Designing an antibody Fv against a Nocardiaceae phosphopantetheine attachment site protein

The target was a phosphopantetheine attachment site family protein from Nocardiaceae, or possibly one domain of it. Its binding site was a mostly helical surface with adjoining loops, mixing hydrophobic side chains with serines and acidic residues.

Target sequence: MPITDWLTERVACYLDVPARDIDPTTPLAEIGIDSVSALSLCGEVEERWRIPADATLVFDYPTIAEIAGYLAGELAPQAAAS

Starting Fv: VH: QVQLQESGPGLVKPSETLSLTCTVSGFSITNAHWHWVRQAPGKGLEWLGVITNIRVTNYNTPFTSRLTISVDTSKNQFSLKLSSVTAADTAVYYCARSRRGVIDHWGQGTLVTVSS VL: EIVLTQSPDFQSVTPKEKVTITCRASQSVSKNLHWYQQKPDQSPKLLIKHATTLASGIPSRFSGSGSGTDFTLTINSLEAEDAATYYCQQEFSLPLTFGQGTKLEIK

The predicted pose of the binder on its target:
Amino acid sequence: MPITDWLTERVACYLDVPARDIDPTTPLAEIGIDSVSALSLCGEVEERWRIPADATLVFDYPTIAEIAGYLAGELAPQAAAS
Amino acid sequence: QVQLQESGPGLVKPSETLSLTCTVSGFSITNAHWHWVRQAPGKGLEWLGVITNIRVTNYNTPFTSRLTISVDTSKNQFSLKLSSVTAADTAVYYCARSRRGVIDHWGQGTLVTVSS
Amino acid sequence: EIVLTQSPDFQSVTPKEKVTITCRASQSVSKNLHWYQQKPDQSPKLLIKHATTLASGIPSRFSGSGSGTDFTLTINSLEAEDAATYYCQQEFSLPLTFGQGTKLEIK
Repeated sequence: MPITDWLTERVACYLDVPARDIDPTTPLAEIGIDSVSALSLCGEVEERWRIPADATLVFDYPTIAEIAGYLAGELAPQAAAS
Repeated sequence: QVQLQESGPGLVKPSETLSLTCTVSGFSITNAHWHWVRQAPGKGLEWLGVITNIRVTNYNTPFTSRLTISVDTSKNQFSLKLSSVTAADTAVYYCARSRRGVIDHWGQGTLVTVSS
Repeated sequence: EIVLTQSPDFQSVTPKEKVTITCRASQSVSKNLHWYQQKPDQSPKLLIKHATTLASGIPSRFSGSGSGTDFTLTINSLEAEDAATYYCQQEFSLPLTFGQGTKLEIK
């Protein structure tokens, strides 16, 4: 499953809304994600992707699109440029 | 019909560990976030910490060195341990559930007195 | 840490009158602000969730308004059973915090 689709599905579960209703470019706080659910989302990211994630992840990357871009960069095979 | 019930000793000696259990009925503990909140006699509500649906914990700053919150999924319970207690820890202790960003259910509360 | 400051601390009110309680946050909490009622020797009870949404089973005389930093709980026609302490609480930022409480007493 693509990273963006997985993140959207998890956020939809925390909000109890259809995934199709979530704009991945809207800040999570604006669409209604609270601090406790954000803490849990970071834990799910770390478990699923094996990338260290704490609550600052959502602060540094406040949208699904931004989190997905960060994770894709961390998971990419070594590129010609660092 | 979600119900939360606190249990544990009502009297704890100074320097010992306060230990409480919250028994959850009518709802699976793996489907929500679980909080401890306390209230000293005549005072306001003080949030102690949370354990999330996936067992991530977060503790209020004054308690980070003394507080442990844990879950036993086989018993549908979560617990609090607060070490090195003093008279300042005398309070009514509440367990609570949150979902979708709001605490929506509270236990009845249990008074714990710290006294020699 | 987000500090919630309620006003007033205490109010003595005549039945049937309108009561307004305010909660001010030290920084924006968006709509992640909730109101609880606590009667003597009882646990808190959710009244208003997400600033404006009435919780299940709560009488329509209760209402909430606000967003950001300034929030209001209104009781449109006070009843004797409404004598209690009222708390606002935010879930926008950890640690979760409560206001200091507003005690309502019936004259």

Every structure and binding outcome here came from computation rather than experiment. Binder residues carry HC or LC for the heavy or light chain, and unprefixed residues belong to the target. Numbering is sequential along each chain, with no antibody scheme applied.

In the starting model, CDR-H2 lay along the helix bearing Leu39, Ser40, Gly43 and Glu44, while HC His33 and LC Leu96 met Val36. HC Arg100 formed a salt bridge with Asp16. LC Glu91 hydrogen-bonded to Ser35 through its backbone, with its carboxylate close to that of Asp34. Each mutant was built on and compared with the baseline, meaning the best design up to that point.

Following HC Thr52Val/HC Ile54Leu/LC Leu94His, the Fv was predicted to bind far more weakly. HC Thr52 had rested against Leu39 and Ser40, HC Ile54 against Gly43 and Glu44, and LC Leu94 against Ser35 and Leu39. The mutant could not be placed reliably on the target, so there were no new contacts to show which edit was responsible.

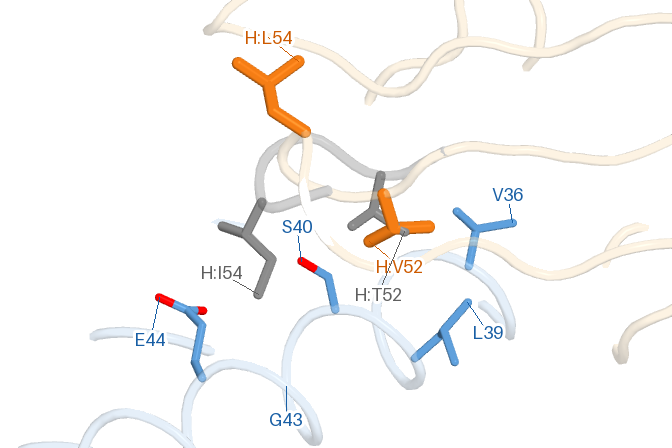
HC Thr52Val/HC Ile54Leu overlaid on the baseline pose near Leu39, Ser40, Gly43 and Glu44, with old side chains gray, new ones orange and target residues blue. The close-ups each come from a single predicted structure, whose polar contacts are dashed; the description keeps to bonds found in a majority of the models.

Under LC Leu94Met/LC Leu96Val, the computed affinity moved downward. The methionine kept Ser35 and Leu39 and also reached Val36, but the shorter LC Val96 only grazed Val36, and LC Glu91 lost its contact there. Looser packing around that valine may have outweighed the methionine's extra reach.

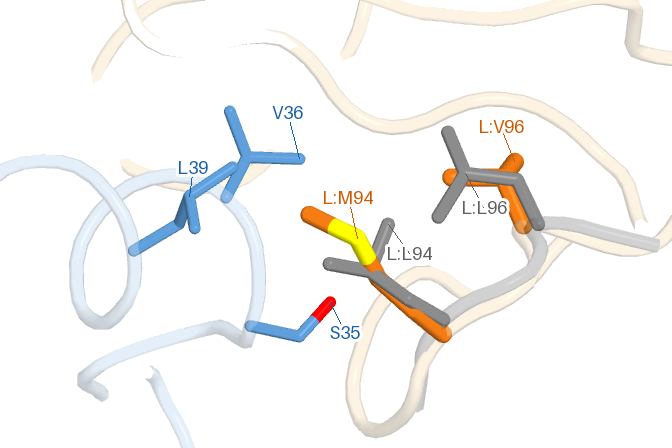
LC Leu94Met/LC Leu96Val beside Ser35, Val36 and Leu39.

HC Val56Trp/HC Gly101Lys/LC Phe92Leu appeared to impair predicted binding severely. Previously, HC Val56 had touched Leu39, the HC Gly101 backbone had hydrogen-bonded to Asp34, and LC Phe92 had skimmed Ala29 and Ser35. No trustworthy pose emerged, so crowding by the much larger tryptophan or lysine was only a guess.

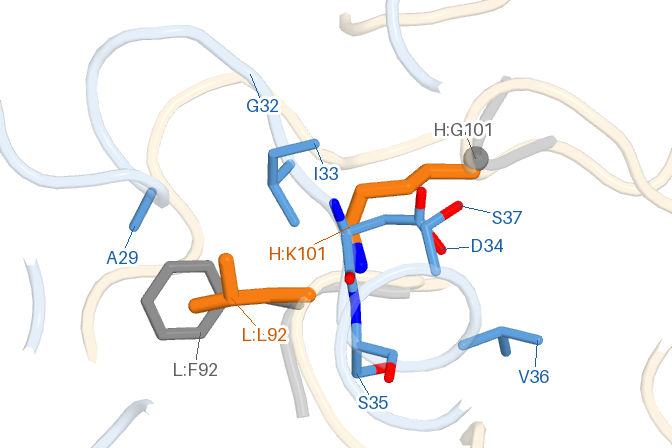
HC Gly101Lys/LC Phe92Leu superimposed on the baseline pose, with Ala29 and the stretch from Gly32 to Ser37.

With HC Val56Leu in place, modelled binding was stronger than for the baseline. Both side chains packed against Leu39, but the surroundings shifted. HC Val50 reached Val36, HC Thr52 exchanged packing against Ser40 for a hydrogen bond, and HC Gly101 gave up its bond to Asp34. The longer aliphatic side chain may have seated CDR-H2 better on the helix. This mutant became the baseline.

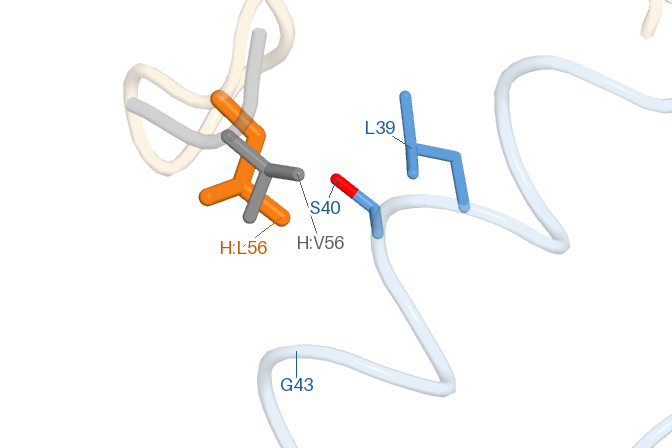
HC Val56Leu next to Leu39, Ser40 and Gly43.

Following HC Leu56Gly/HC Gly101Asn, the Fv was expected to bind much more weakly. One edit removed the side chain covering Leu39, and the other added a polar amide where glycine had only brushed Asp34. Losing the hydrophobic contact was a plausible cause, but the mutant's pose was too uncertain to confirm it.

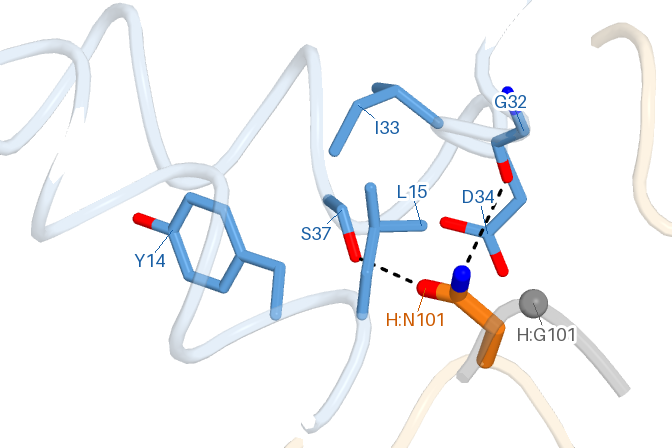
HC Gly101Asn among Tyr14, Leu15, Gly32, Ile33 and Asp34.

Under LC Leu94Gln, predicted affinity fell sharply. The leucine's packing against Ser35 gave way to a hydrogen bond with that residue's backbone. HC Gly101 also regained its bond to Asp34, while LC Phe92 came away from Ala29. New hydrogen bonds need not repay the cost of stripping water from a polar group, and this single edit suggested that nonpolar packing suited the position better.

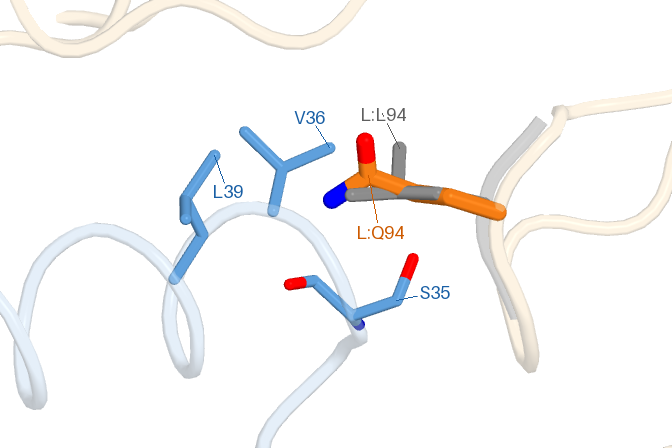
LC Leu94Gln alongside Ser35, Val36 and Leu39.

HC Ile54Leu/LC Asn32Asp appeared to weaken modelled binding greatly. HC Leu54 kept Gly43 and Glu44 but lost Ser40. LC Asp32 pressed against Asp34, where the asparagine had made only light contact. Although HC Leu56 gained Cys42 and Gly43, the hydrogen bonds from HC His33 to Ser37 and HC Thr52 to Ser40 disappeared. Either the neighbouring acids or the altered branching in CDR-H2 could have been costly.

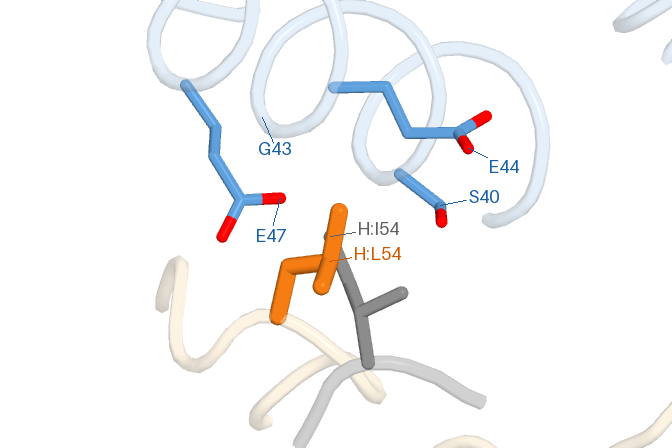
HC Ile54Leu near Ser40, Gly43, Glu44 and Glu47.

With HC Gly101Thr/LC Asn32Leu in place, binding was predicted to be stronger than for the baseline. Both original residues had made only glancing contact. HC Thr101 now packed against Ile33 and Asp34 and hydrogen-bonded to the Gly32 backbone, while LC Leu32 lay against Ala29, Gly32 and Asp34. Modest, uncharged side chains seemed to fill spare room around this target loop, though their separate contributions were unknown. Both edits were carried forward.

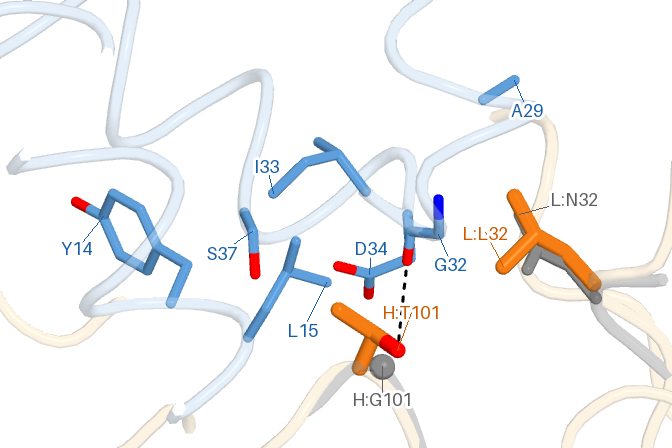
HC Gly101Thr/LC Asn32Leu with Leu15, Ala29, Gly32, Ile33 and Asp34.

Following HC Arg99Lys/HC Arg100Gly/LC Glu91Met, the Fv was computed to bind more strongly. The Asp16 salt bridge passed from HC Arg100 to HC Lys99, whose predecessor had hardly reached that acid. LC Met91 preserved the backbone bonds to Ser35 and the packing against Asp34 while removing the like charge. HC Asn53 gained a hydrogen bond to Tyr14, and HC Thr101 reached Leu15 but lost its Gly32 bond. Relieved repulsion and a better-fitting CDR-H3 were both reasonable explanations, and all three edits entered the baseline.

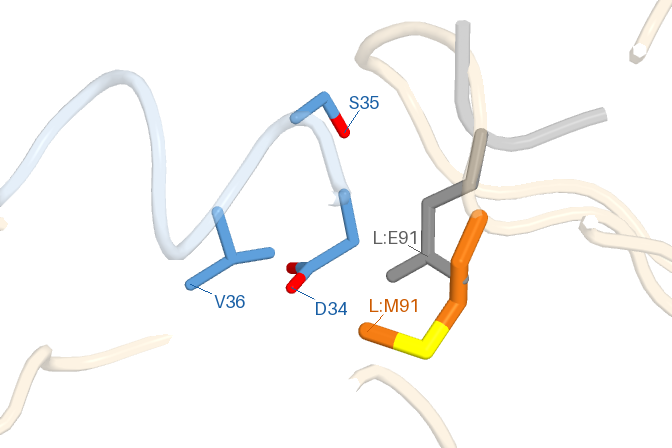
LC Glu91Met beside Asp34, Ser35 and Val36.

Under HC His33Thr/HC Gly100Trp/LC Met91Arg, expected affinity moved downward. LC Arg91 added a salt bridge with Asp34, and HC Trp100 packed against Tyr14 and Ser40. However, HC Thr33 retained only Val36, whereas the histidine had also touched Tyr14 and hydrogen-bonded to Ser37. The bonds from HC Thr52 to Ser40 and HC Asn53 to Tyr14 went too. The new contacts apparently did not make up for this disrupted polar network.

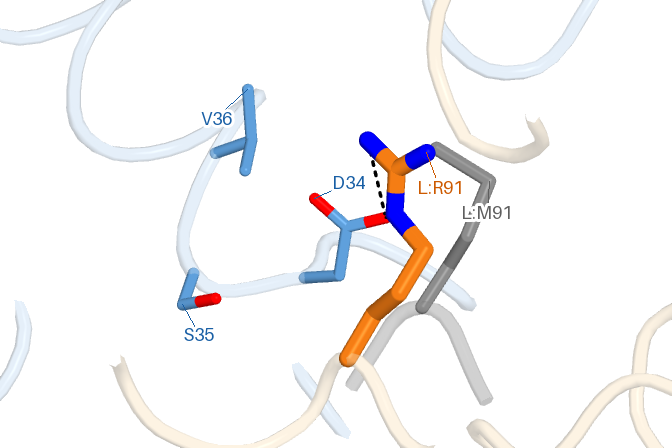
LC Met91Arg with Asp34, Ser35 and Val36.

HC Thr52Glu appeared to impair computed binding drastically. The threonine had hydrogen-bonded to Ser40, and the mutant had no dependable pose. A longer, charged side chain probably fitted poorly where a small hydroxyl-bearing one had sat against the helix.

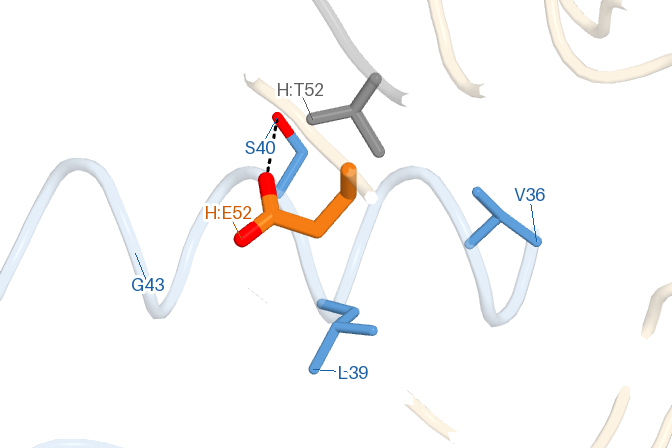
HC Thr52Glu near Val36, Leu39, Ser40 and Gly43.

With HC Leu56Phe/LC Leu94Thr/LC Leu96Thr in place, predicted binding was far weaker than for the baseline. The phenylalanine kept Leu39 and added Gly43. LC Thr94 traded packing against Ser35 for a backbone hydrogen bond, LC Thr96 lost hold of Val36, and HC Asn53 lost its Tyr14 bond. This fitted a need for hydrophobic bulk in CDR-L3, although the aromatic edit could also have contributed.

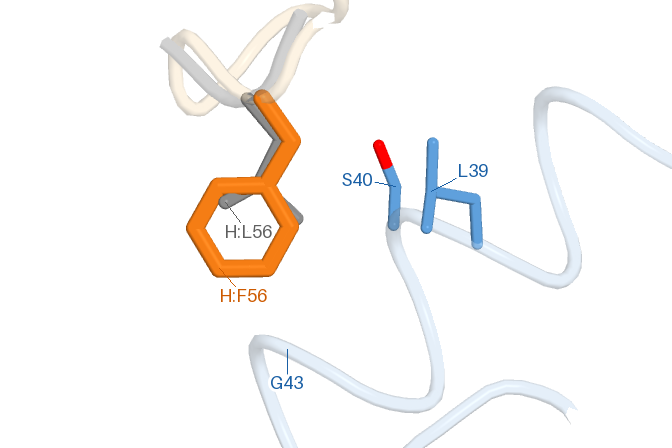
HC Leu56Phe alongside Leu39, Ser40 and Gly43.

Following LC Ser93His, the Fv was predicted to bind about as strongly as before. Serine and histidine each only skimmed Ser35, suggesting that this side chain did little at the interface. The baseline kept its serine.

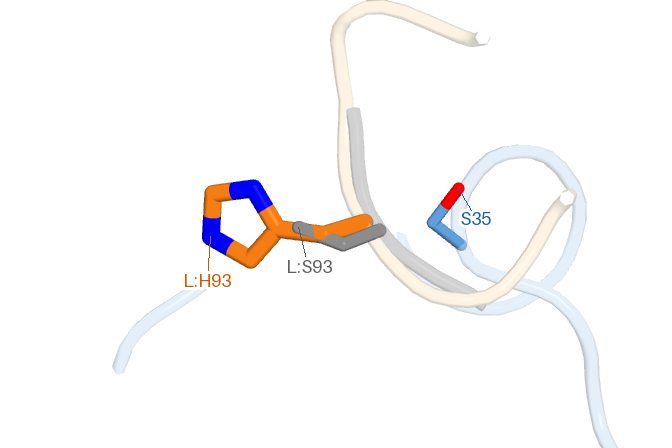
LC Ser93His next to Ser35.

Under HC Gly100Asp/LC Leu96Val, modelled affinity declined. Where glycine had scarcely met the target, HC Asp100 put a negative charge against Asp16, and the HC Lys99 salt bridge vanished. LC Val96 had no lasting contact with Val36, and HC His33 lost packing against Tyr14 and Ser37. Repulsion and lost packing were both credible causes.

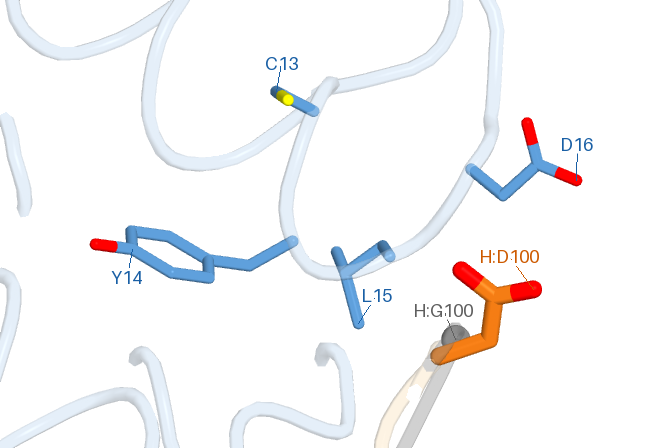
HC Gly100Asp near Cys13, Tyr14, Leu15 and Asp16.

HC Leu56Val/HC Lys99Arg/HC Thr101Gly appeared to reduce predicted binding by a wide margin. These edits restored three starting residues. HC Val56 still touched Leu39, but HC Arg99 did not keep the Asp16 salt bridge, and HC Gly101 offered a backbone bond to Asp34 in place of packing across Leu15, Ile33 and Asp34. The bonds from HC Thr52 to Ser40 and HC Asn53 to Tyr14 were also lost. The result supported the earlier edits as a group without ranking them.

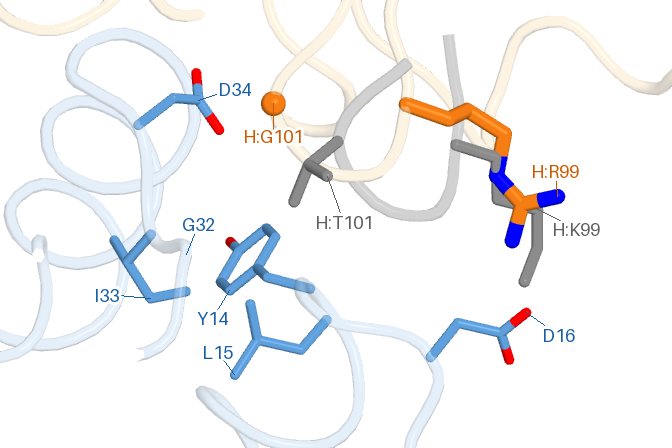
HC Lys99Arg/HC Thr101Gly with Tyr14 to Asp16 and Gly32 to Asp34.

With HC Val50Ala in place, computed binding was about the same as for the baseline. Alanine gave up the valine's contact with Val36, which seemed dispensable, perhaps because HC His33 and LC Leu96 still covered that residue. The edit was not carried forward.

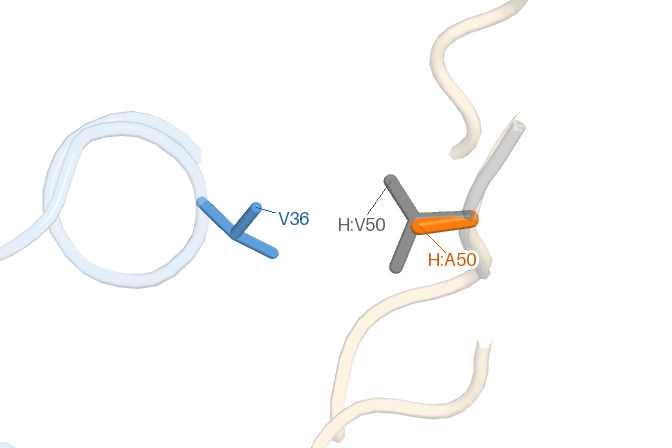
HC Val50Ala beside Val36.

Following LC Ser93Tyr, the Fv was expected to bind roughly as strongly as before. Even a large aromatic ring made only the same faint contact with Ser35, consistent with a peripheral position. The baseline was unchanged.

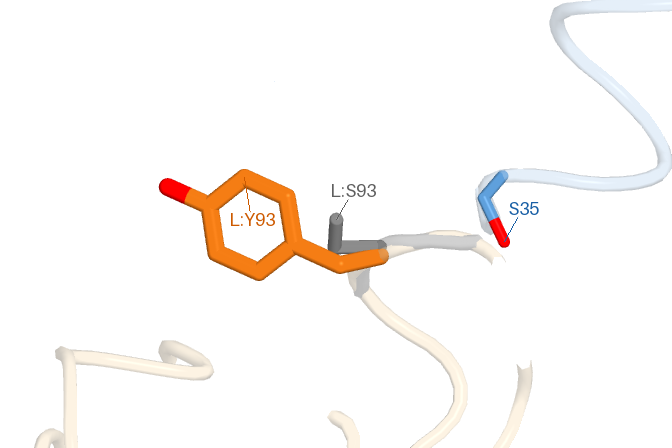
LC Ser93Tyr near Ser35.

Under HC Asn53Gly/HC Gly100Arg, predicted affinity dropped steeply. Removing the asparagine erased its hydrogen bonds to Tyr14 and Ser40, and HC Thr52 also lost its Ser40 bond. HC Arg100 paired with Asp16, but HC Lys99 no longer did. The salt bridge had merely moved, which probably left little to offset the losses in CDR-H2.

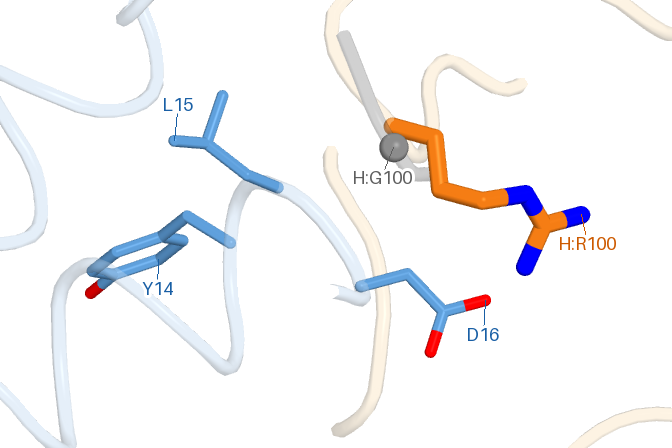
HC Gly100Arg alongside Tyr14, Leu15 and Asp16.

The best design overall carried HC Val56Leu/HC Arg99Lys/HC Arg100Gly/HC Gly101Thr/LC Asn32Leu/LC Glu91Met. It was predicted to bind far more strongly than the starting Fv, and its interface was modelled with confidence.

Final Fv: VH: QVQLQESGPGLVKPSETLSLTCTVSGFSITNAHWHWVRQAPGKGLEWLGVITNIRLTNYNTPFTSRLTISVDTSKNQFSLKLSSVTAADTAVYYCARSKGTVIDHWGQGTLVTVSS VL: EIVLTQSPDFQSVTPKEKVTITCRASQSVSKLLHWYQQKPDQSPKLLIKHATTLASGIPSRFSGSGSGTDFTLTINSLEAEDAATYYCQQMFSLPLTFGQGTKLEIK

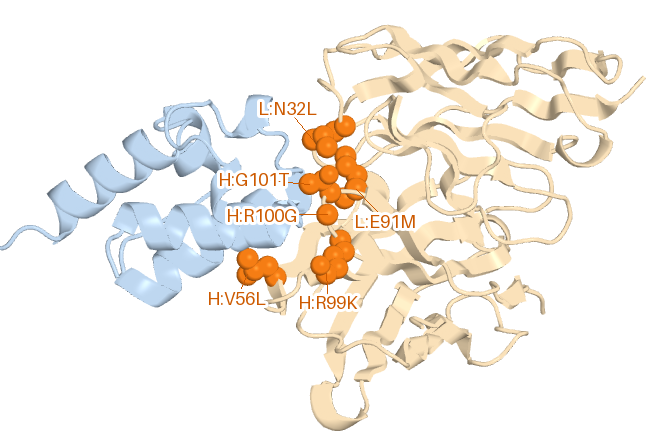
The whole final complex, with the target pale blue, the binder pale orange and side chains that differ from the start as orange spheres.

For this target, the predictions favored aliphatic packing along the helix: LC Leu94 on Ser35, LC Leu96 on Val36, HC Leu56 on Leu39, and HC Ile54 across Ser40, Gly43 and Glu44. Beside these they favored hydrogen-bonding side chains, with HC His33 serving Ser37, HC Thr52 serving Ser40, and HC Asn53 linking Ser40 and Tyr14. The loop acids seemed to want different partners. Asp16 paired with HC Lys99, next to a minimal HC Gly100, whereas Asp34 was surrounded by uncharged HC Thr101, LC Leu32 and LC Met91, the last also holding Ser35 through its backbone.

LC Ser93 and HC Val50 tolerated the replacements tried. The clearest things to avoid, according to single-edit predictions, were glutamate in place of HC Thr52 and glutamine in place of LC Leu94. The combined mutants argued more tentatively against placing acids near Asp16 or Asp34, shrinking HC Leu56 or LC Leu96, and giving up the hydrogen bonds of HC His33 or HC Asn53.